# Reading side-chain swaps in a helical minibinder

A lone tryptophan sits in a loop of the target, a toxin-antitoxin system protein from Burkholderiaceae, offering its broad ring at an otherwise largely helical site. Facing it is a 94-residue minibinder with two helices. All structures and outcomes here are computed predictions; none comes from an experiment.

Target sequence: MDINKQVAALTASELQTAGASQATAIAVSVVLRHLRSPELAKLLSSAFENHQAVMLQTPWPDPMLQAFESTRRFLEGAAQAELPGSQEAPGTPGA

Starting binder: SKLAELKTALAALQIIYATSDANRKEVKSNYEDLIKDIEENIKVADGKDRKALEKLLKKAEQSLKEQLEFFKPPGSILTKLINAVKKMIKREEN

Modelled complex:
């Protein structure tokens, strides 16, 4: 019986999803960092708030929630000079 | 030029969206294949092995549901970003 093989296949599929999602987030961050648009930053934060509200109605495993939160901070940071608290986006550090 | 940069960003976002959508479909297909393999093994398994496979089947089905839900925010967010950049291009062309 190949139960261990099928457990490994399930694990591989979950890791494949994580890898694909990370690559997508990095690619989007490059575009956001290039444009540095306050309009896109506001839209992004609003979109994440809407999805987070939906996620609270579904019991997600803690690691998935943590990955979502980390990705949100990463992308919102890419869209803004400072990481979110989102009321203001003062100037870039280092200047 | 700003217009050229926006058009390049739009093309990049559209490729990223298409890639994300293709990844979602591939994940779904891989899970469906795995689930079918587990179901076939259940048909020929007995006793302890059958019960272990039935537990794995439930875990795989729940995992698929969770993975598909994980793809929904990126797809929705990408659509909103693409539409916003299209509006920015329109304003820049005026």

Each variant applies one or more swaps to the incumbent, the best design so far, and is compared with it. Swaps carry forward only when their variant becomes the incumbent. Target residues are always marked as such; all others belong to the binder.

## 1. S20F+F71Y+P73Y

Does S20F+F71Y+P73Y disrupt the binder's association with the target?

Prediction: No, association is essentially unaffected.

On helix 1, F20 rests against target T24, which serine only grazed. On helix 2, Y71 keeps its packing on target T17 and adds a hydrogen bond. Y73, unlike the proline, settles against target H51 and hydrogen-bonds to the backbone of target A47. The extra contacts bring no clear benefit, so the starting design remains the incumbent.

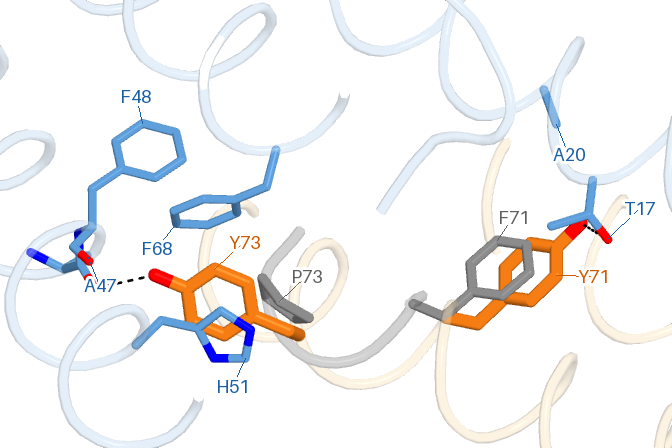
P73Y and F71Y near target T17, A47 and H51, with old side chains gray, new ones orange and target residues blue. Here and below, any dashes link polar atoms that lie close in one sampled model; the text follows the consensus of the predictions, so the two can differ.

## 2. K72G+L81W+V85K

What would you expect if K72G+L81W+V85K were applied to the binder?

Prediction: Expect far weaker binding.

In the incumbent, L81 and V85 on helix 2 both lie against target L40, while K72 has no lasting partner. The variant cannot be placed reliably on the target. Tryptophan may crowd the nonpolar patch, lysine may bury a charge there, and glycine may loosen the helix, but their effects cannot be separated.

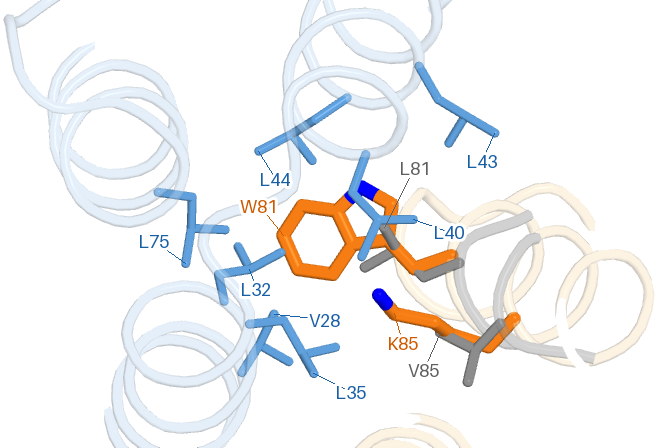
L81W and V85K laid onto the earlier design's pose, near target L32, L35, L40 and L43.

## 3. A9L+D37S+P73L

Would A9L+D37S+P73L be considered an affinity-maturing change?

Prediction: No, it erodes affinity.

L9 extends alanine's contact with target L35 to target V31 and H34. S37 hydrogen-bonds to target Q6, which aspartate only brushed, and L73 gains target F48, H51 and F68. However, V85 loses target L40. That loss may matter, though the mostly richer contacts do not explain the decline.

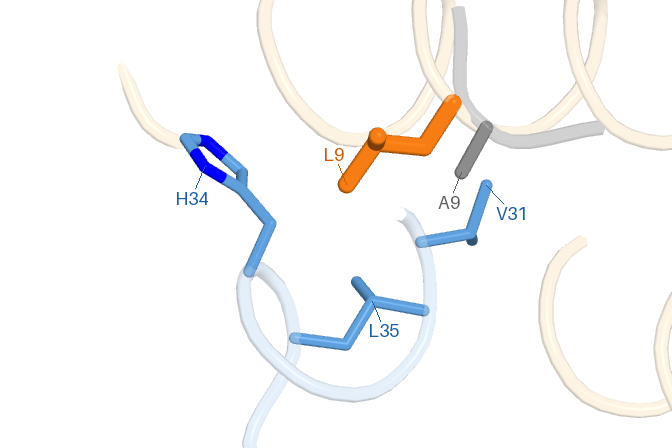
A9L beside target V31, H34 and L35.

## 4. Q67Y

Would Q67Y leave the design binding any differently from the incumbent?

Prediction: No, essentially no differently.

Q67 on helix 2 both touches and hydrogen-bonds to target T17; tyrosine keeps only the packing. N23, F70 and F71 also lose contact with target A20, M64 and T17, respectively. Perhaps the larger ring compensates, or these contacts contribute little.

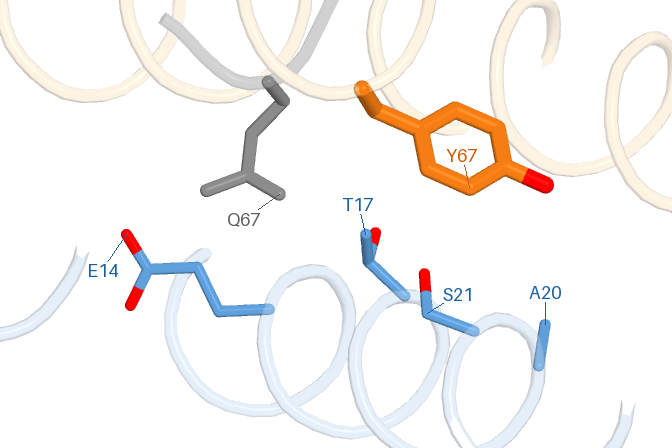
Q67Y among target E14, T17, A20 and S21.

## 5. N41S

Does the N41S variant bind more tightly than the incumbent?

Prediction: Yes, more tightly.

Asparagine and serine at this late helix 1 position both hydrogen-bond to target Q6. With serine, D37, a turn away, bonds to that glutamine too. The shorter side chain plausibly leaves room for both polar partners around one amide. This variant becomes the incumbent.

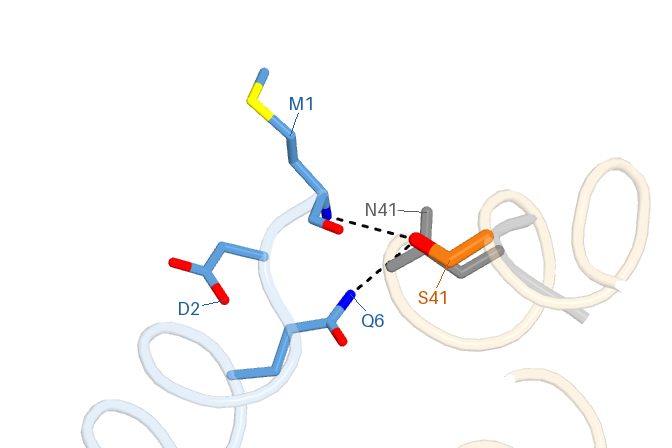
N41S with target M1, D2 and Q6.

## 6. L6A+L13R+V27A

Does L6A+L13R+V27A disrupt association with the target?

Prediction: Yes, association is severely disrupted.

Along the incumbent's helix 1, L6 skims target L35, L13 covers target V31, and V27 meets target Q16. No dependable bound arrangement emerges for the variant. A charged arginine facing nonpolar valine is a reasonable suspect, although the two alanines also remove hydrophobic surface.

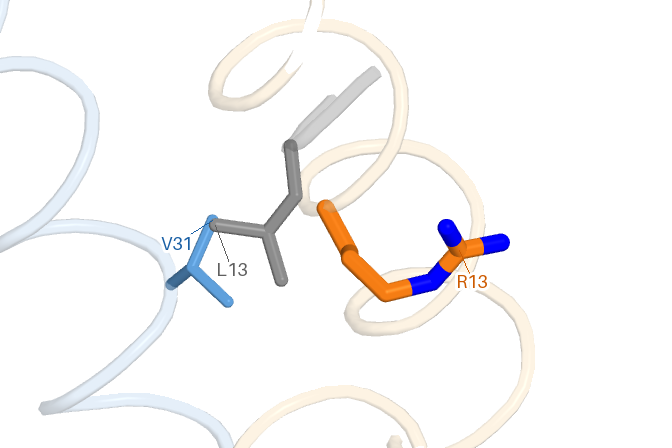
L13R opposite target V31.

## 7. Y31S+E66R+L81G

What would you expect from Y31S+E66R+L81G?

Prediction: Weaker binding is likely.

Y31 lies across target L10 and S13; serine replaces that packing with a hydrogen bond to target S13. R66 retains glutamate's contacts with target P61 and M64. L81 lightly touches target V28, L32, L40 and L43, whereas glycine grazes only target L40. Elsewhere, Q67 and F71 gain contacts and N30 loses its bond to target Q16. Lost nonpolar bulk at 31 and 81 may outweigh the gains.

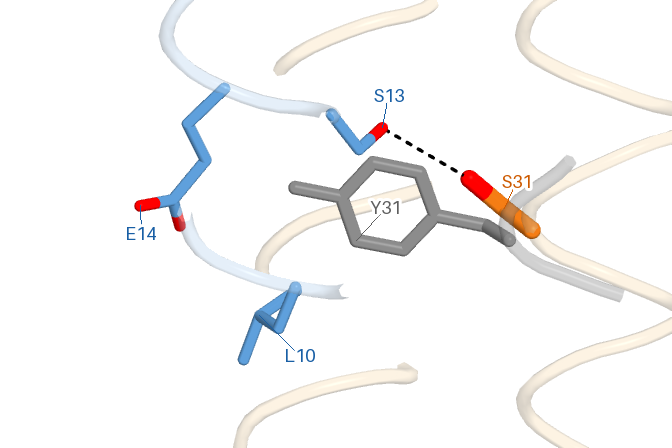
Y31S beside target L10, S13 and E14.

## 8. P73Y

Would P73Y alone count as an affinity-maturing change?

Prediction: No, affinity stays about flat.

In this incumbent, P73 already rests on target H51. Tyrosine keeps that contact and reaches the loop tryptophan, target W60. A ring is a reasonable partner for both, but simply touching the tryptophan from here appears insufficient. Proline stays.

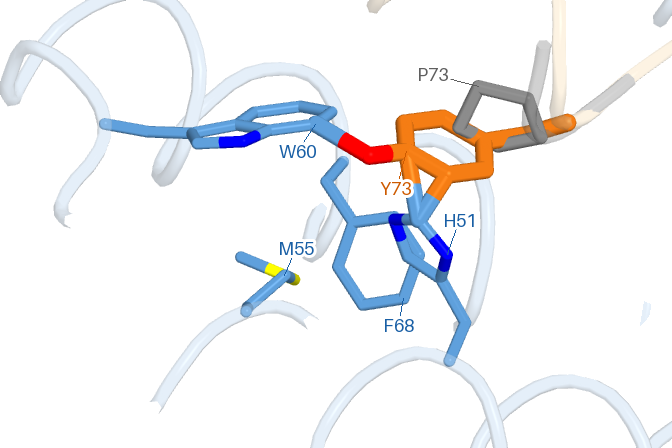
P73Y among target H51, M55, W60 and F68.

## 9. L13Q+E69R+F71Y

Would L13Q+E69R+F71Y make the design bind any differently?

Prediction: Yes, more weakly.

Q13 still meets target V31, but with a polar side chain replacing leucine. R69 exchanges glutamate's packing on target W60 for a hydrogen bond to the backbone of target P59. Y71 stays on target T17, now joined by F70. Since F71Y is tolerated in variant 1, suspicion falls more on the poorer chemical match at 13 or the lost packing at 69.

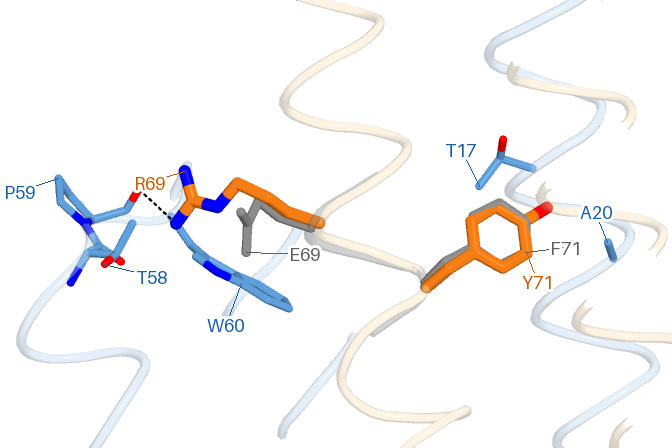
E69R and F71Y with target T17, P59 and W60.

## 10. I16M+A60M+L81E

Does the I16M+A60M+L81E variant bind more tightly than the incumbent?

Prediction: No, far less tightly.

Beforehand, I16 sits against target A27 and V28, A60 meets target L10, and L81 borders the leucine-rich patch around target L40. The variant's placement is too uncertain to read contacts from. Glutamate would put a charge in oily surroundings, and either methionine might overfill its space. Every replacement of L81 so far accompanies a decline, though always alongside other swaps.

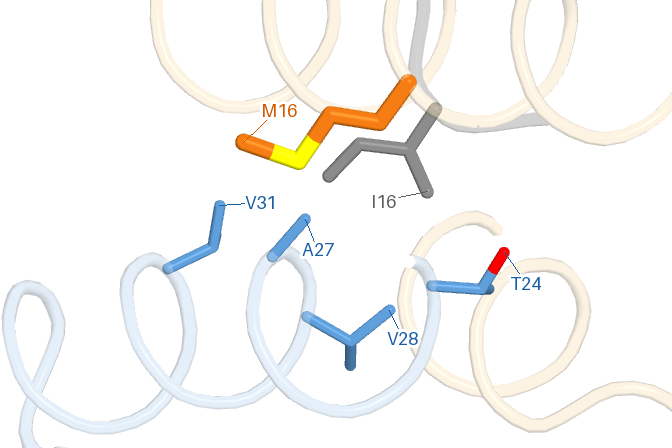
I16M laid onto the earlier design's pose, beside target T24, A27, V28 and V31.

## 11. V27A+K80R+M88K

Does V27A+K80R+M88K disrupt association with the target?

Prediction: No, association is much the same.

K88 preserves methionine's contact with target L40 while adding a salt bridge to target E39 and a hydrogen bond to target S37. R80, like lysine, leans on target A47. A27 gives up target Q16, and E69, F70 and F71 each lose packing, so gains and losses may cancel. Tolerance of V27A here suggests that variant 6 suffers mainly from its other swaps.

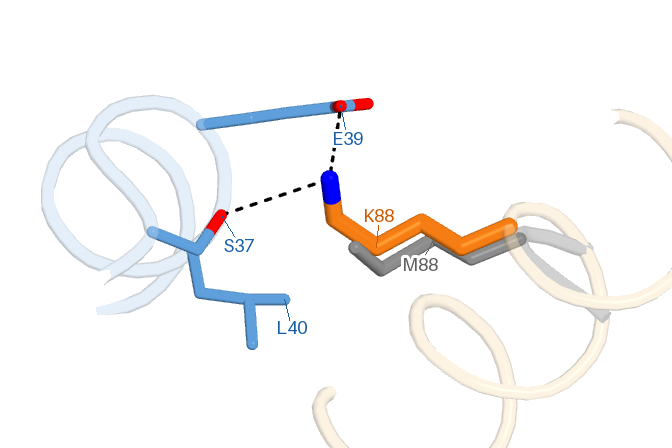
M88K with target S37, E39 and L40.

## 12. S20A+V27I+I77L

What would you expect if the binder carried S20A+V27I+I77L?

Prediction: Expect roughly unchanged binding.

A20, like serine, hardly reaches target T24. I27 adds target T17 to valine's contact with target Q16, and L77 adds target L44 to isoleucine's contact with target F48. K80 also picks up target L43. These conservative swaps seem to exchange one adequate fit for another.

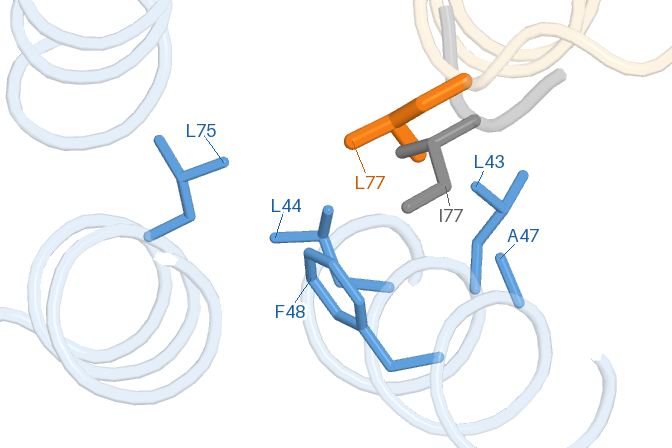
I77L near target L43, L44, A47 and F48.

## 13. F70W

Would F70W be an affinity-maturing change?

Prediction: No, affinity stays about level.

F70 on helix 2 touches target S21, M64 and A67. Tryptophan keeps the latter two and trades target S21 for target T17 and W60. Meanwhile, Q67 gains target E14 and E66 loses target M64. The larger ring appears to redistribute packing without improving it.

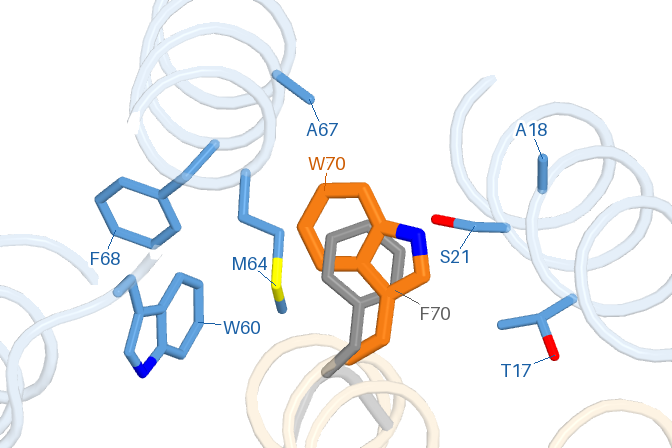
F70W among target T17, S21, W60, M64 and A67.

## 14. N23E

Would N23E leave the design binding any differently from the incumbent?

Prediction: No, about the same.

Both side chains rest on target A20 from helix 1, and glutamate adds a hydrogen bond to target Q16. Polar groups must give up bonds to water in order to pair, which may explain why this addition earns nothing clear.

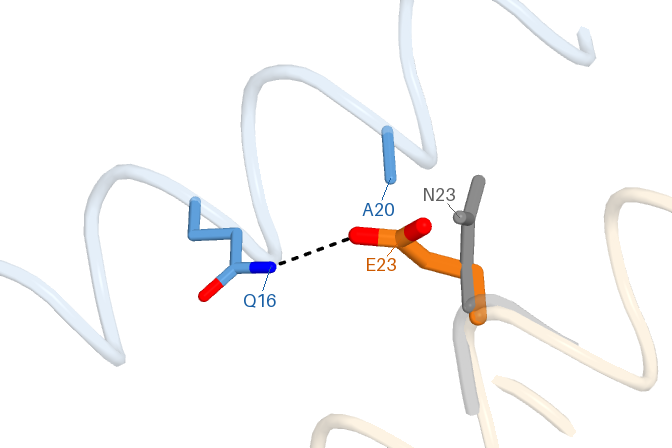
N23E beside target Q16 and A20.

## 15. N30L

Does the N30L variant bind more tightly than the incumbent?

Prediction: No, about as tightly.

Leucine cannot make asparagine's hydrogen bond to target Q16 and only skims target S13 and Q16. Elsewhere, E66 gains target W60. Together with variant 14, this suggests that hydrogen bonds to target Q16 matter little. The N41S design remains the incumbent.

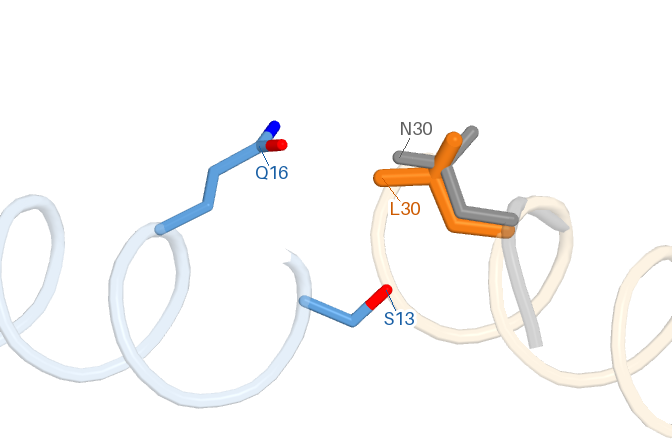
N30L facing target S13 and Q16.

## 16. K2R+K72F+P74I

Does K2R+K72F+P74I disrupt association with the target?

Prediction: No, association is promoted.

None of the old residues holds a steady target contact. R2, at the start of helix 1, now hydrogen-bonds to the backbone of target L35. F72 still lacks a regular partner, and I74 just brushes target S21 and T24. Arginine may secure one end of the interface, while removing a proline may steady helix 2; neither effect is isolated. All three swaps join N41S in the new incumbent.

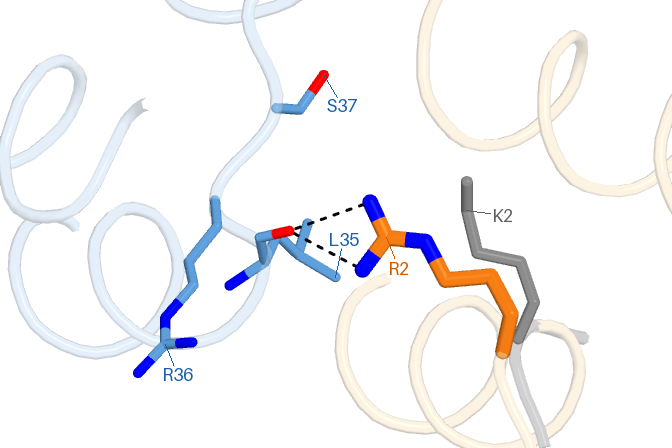
K2R near target L35, R36 and S37.

## 17. D37L+K80Y+A84W

What would you expect from applying D37L+K80Y+A84W?

Prediction: Expect much weaker binding.

L37 forfeits aspartate's hydrogen bonds to target Q6. Positions 80 and 84 previously made only glancing contacts; now Y80 rests on target A47, and W84 presses against target E39, L40 and L43, hydrogen-bonding to the glutamate. F72, I74 and I77 gain contacts too, but V85 and M88 lose target L40, and R2 loses its backbone bond. The bulky rings may displace useful packing while leucine weakens the polar cluster.

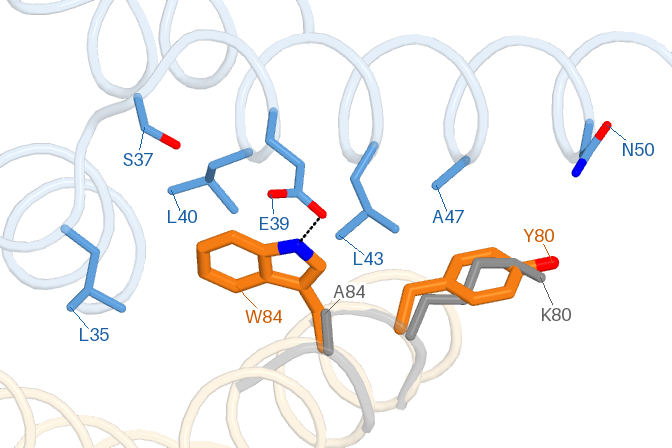
A84W and K80Y with target E39, L40, L43 and A47.

## 18. L53H+E69F+P73I

Would L53H+E69F+P73I be considered an affinity-maturing change?

Prediction: Yes, it matures affinity.

H53 keeps leucine's packing on target I3 and adds a hydrogen bond to target Q6. Where E69 scarcely reached target W60, F69 nestles against target M55, W60 and M64, a good chemical setting for a nonpolar ring. I73 keeps proline's contact with target H51 and adds target F68. Nearby, S76 hydrogen-bonds to target H51 and E66 gains target W60, while F70 loses target M64. Any of the swaps could contribute, and all enter the new incumbent.

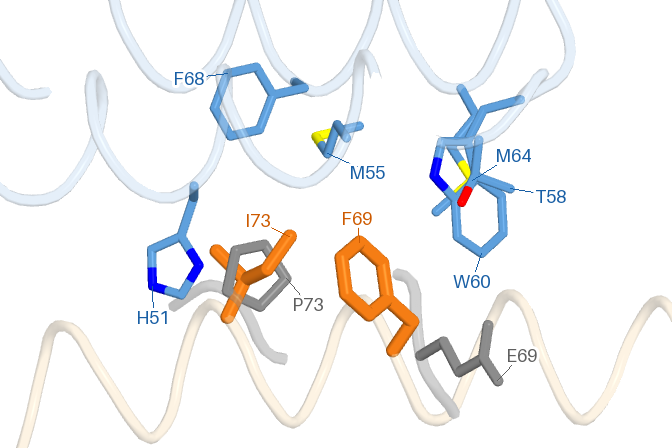
E69F and P73I among target H51, M55, W60, M64 and F68.

## 19. V85F

Would V85F make the design bind any differently from the incumbent?

Prediction: Yes, more weakly.

Phenylalanine keeps valine's contact with target L40 and reaches target L35, but R2 loses its hydrogen bond to that residue's backbone. The ring probably takes up too much room, disturbing a neighboring interaction despite its suitable nonpolar chemistry. Valine stays.

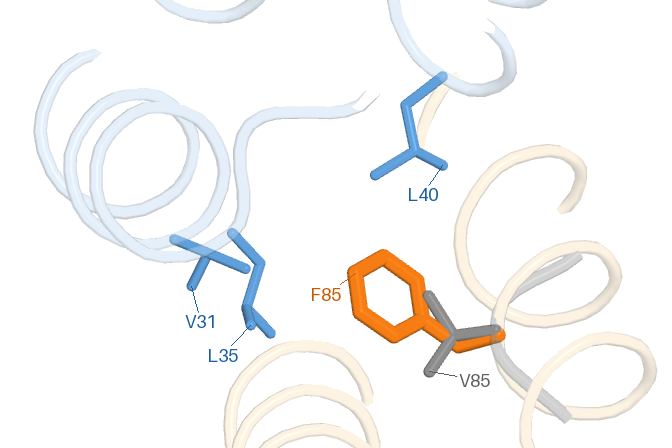
V85F beside target V31, L35 and L40.

## The best design and what this target wants

Variant 18 is the best overall, carrying K2R+N41S+L53H+E69F+K72F+P73I+P74I. It is predicted to bind far better than the start, and its interface is modelled with confidence.

Final binder: SRLAELKTALAALQIIYATSDANRKEVKSNYEDLIKDIEESIKVADGKDRKAHEKLLKKAEQSLKEQLFFFFIIGSILTKLINAVKKMIKREEN

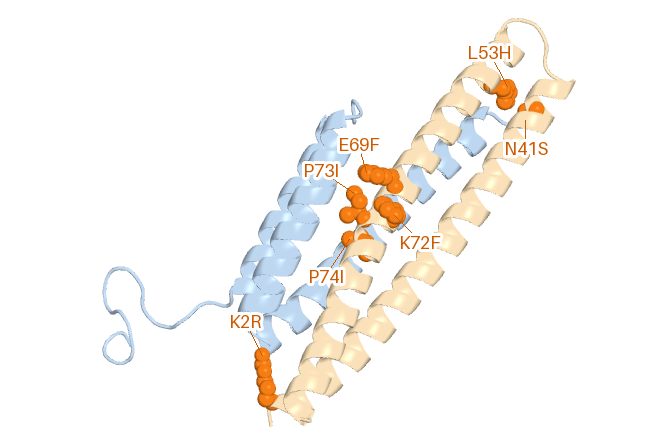
The whole final complex, with the target pale blue, the binder pale orange and side chains that differ from the start as orange spheres.

The predictions favor a cluster of polar partners around target Q6: a small serine at 41, aspartate at 37 and histidine at 53. Only N41S shows its benefit alone, and both variants replacing D37 fare worse. Extra hydrogen bonds to target Q16 or T17 bring no evident advantage.

Around target W60 and H51, the favored design places an aromatic ring at 69 and isoleucine at 73. It also has phenylalanine at 72, isoleucine replacing proline at 74 and, farther off, arginine at 2 reaching the backbone of target L35. These choices are supported as groups. Replacing P73 is not sufficient in itself, since tyrosine there leaves predicted binding flat.

Elsewhere, the predictions favor keeping Y31 against target L10 and S13, and moderately sized nonpolar residues at 13, 16, 81 and 85 facing target V28, V31 and L40. They argue against polar or charged residues at 13, charge at 81 or 85, glycine at 81, and large rings at 81, 84 or 85, although only V85F is tested alone. On this patch, a side chain that fits without displacing its neighbors appears more valuable than one that touches more of the target.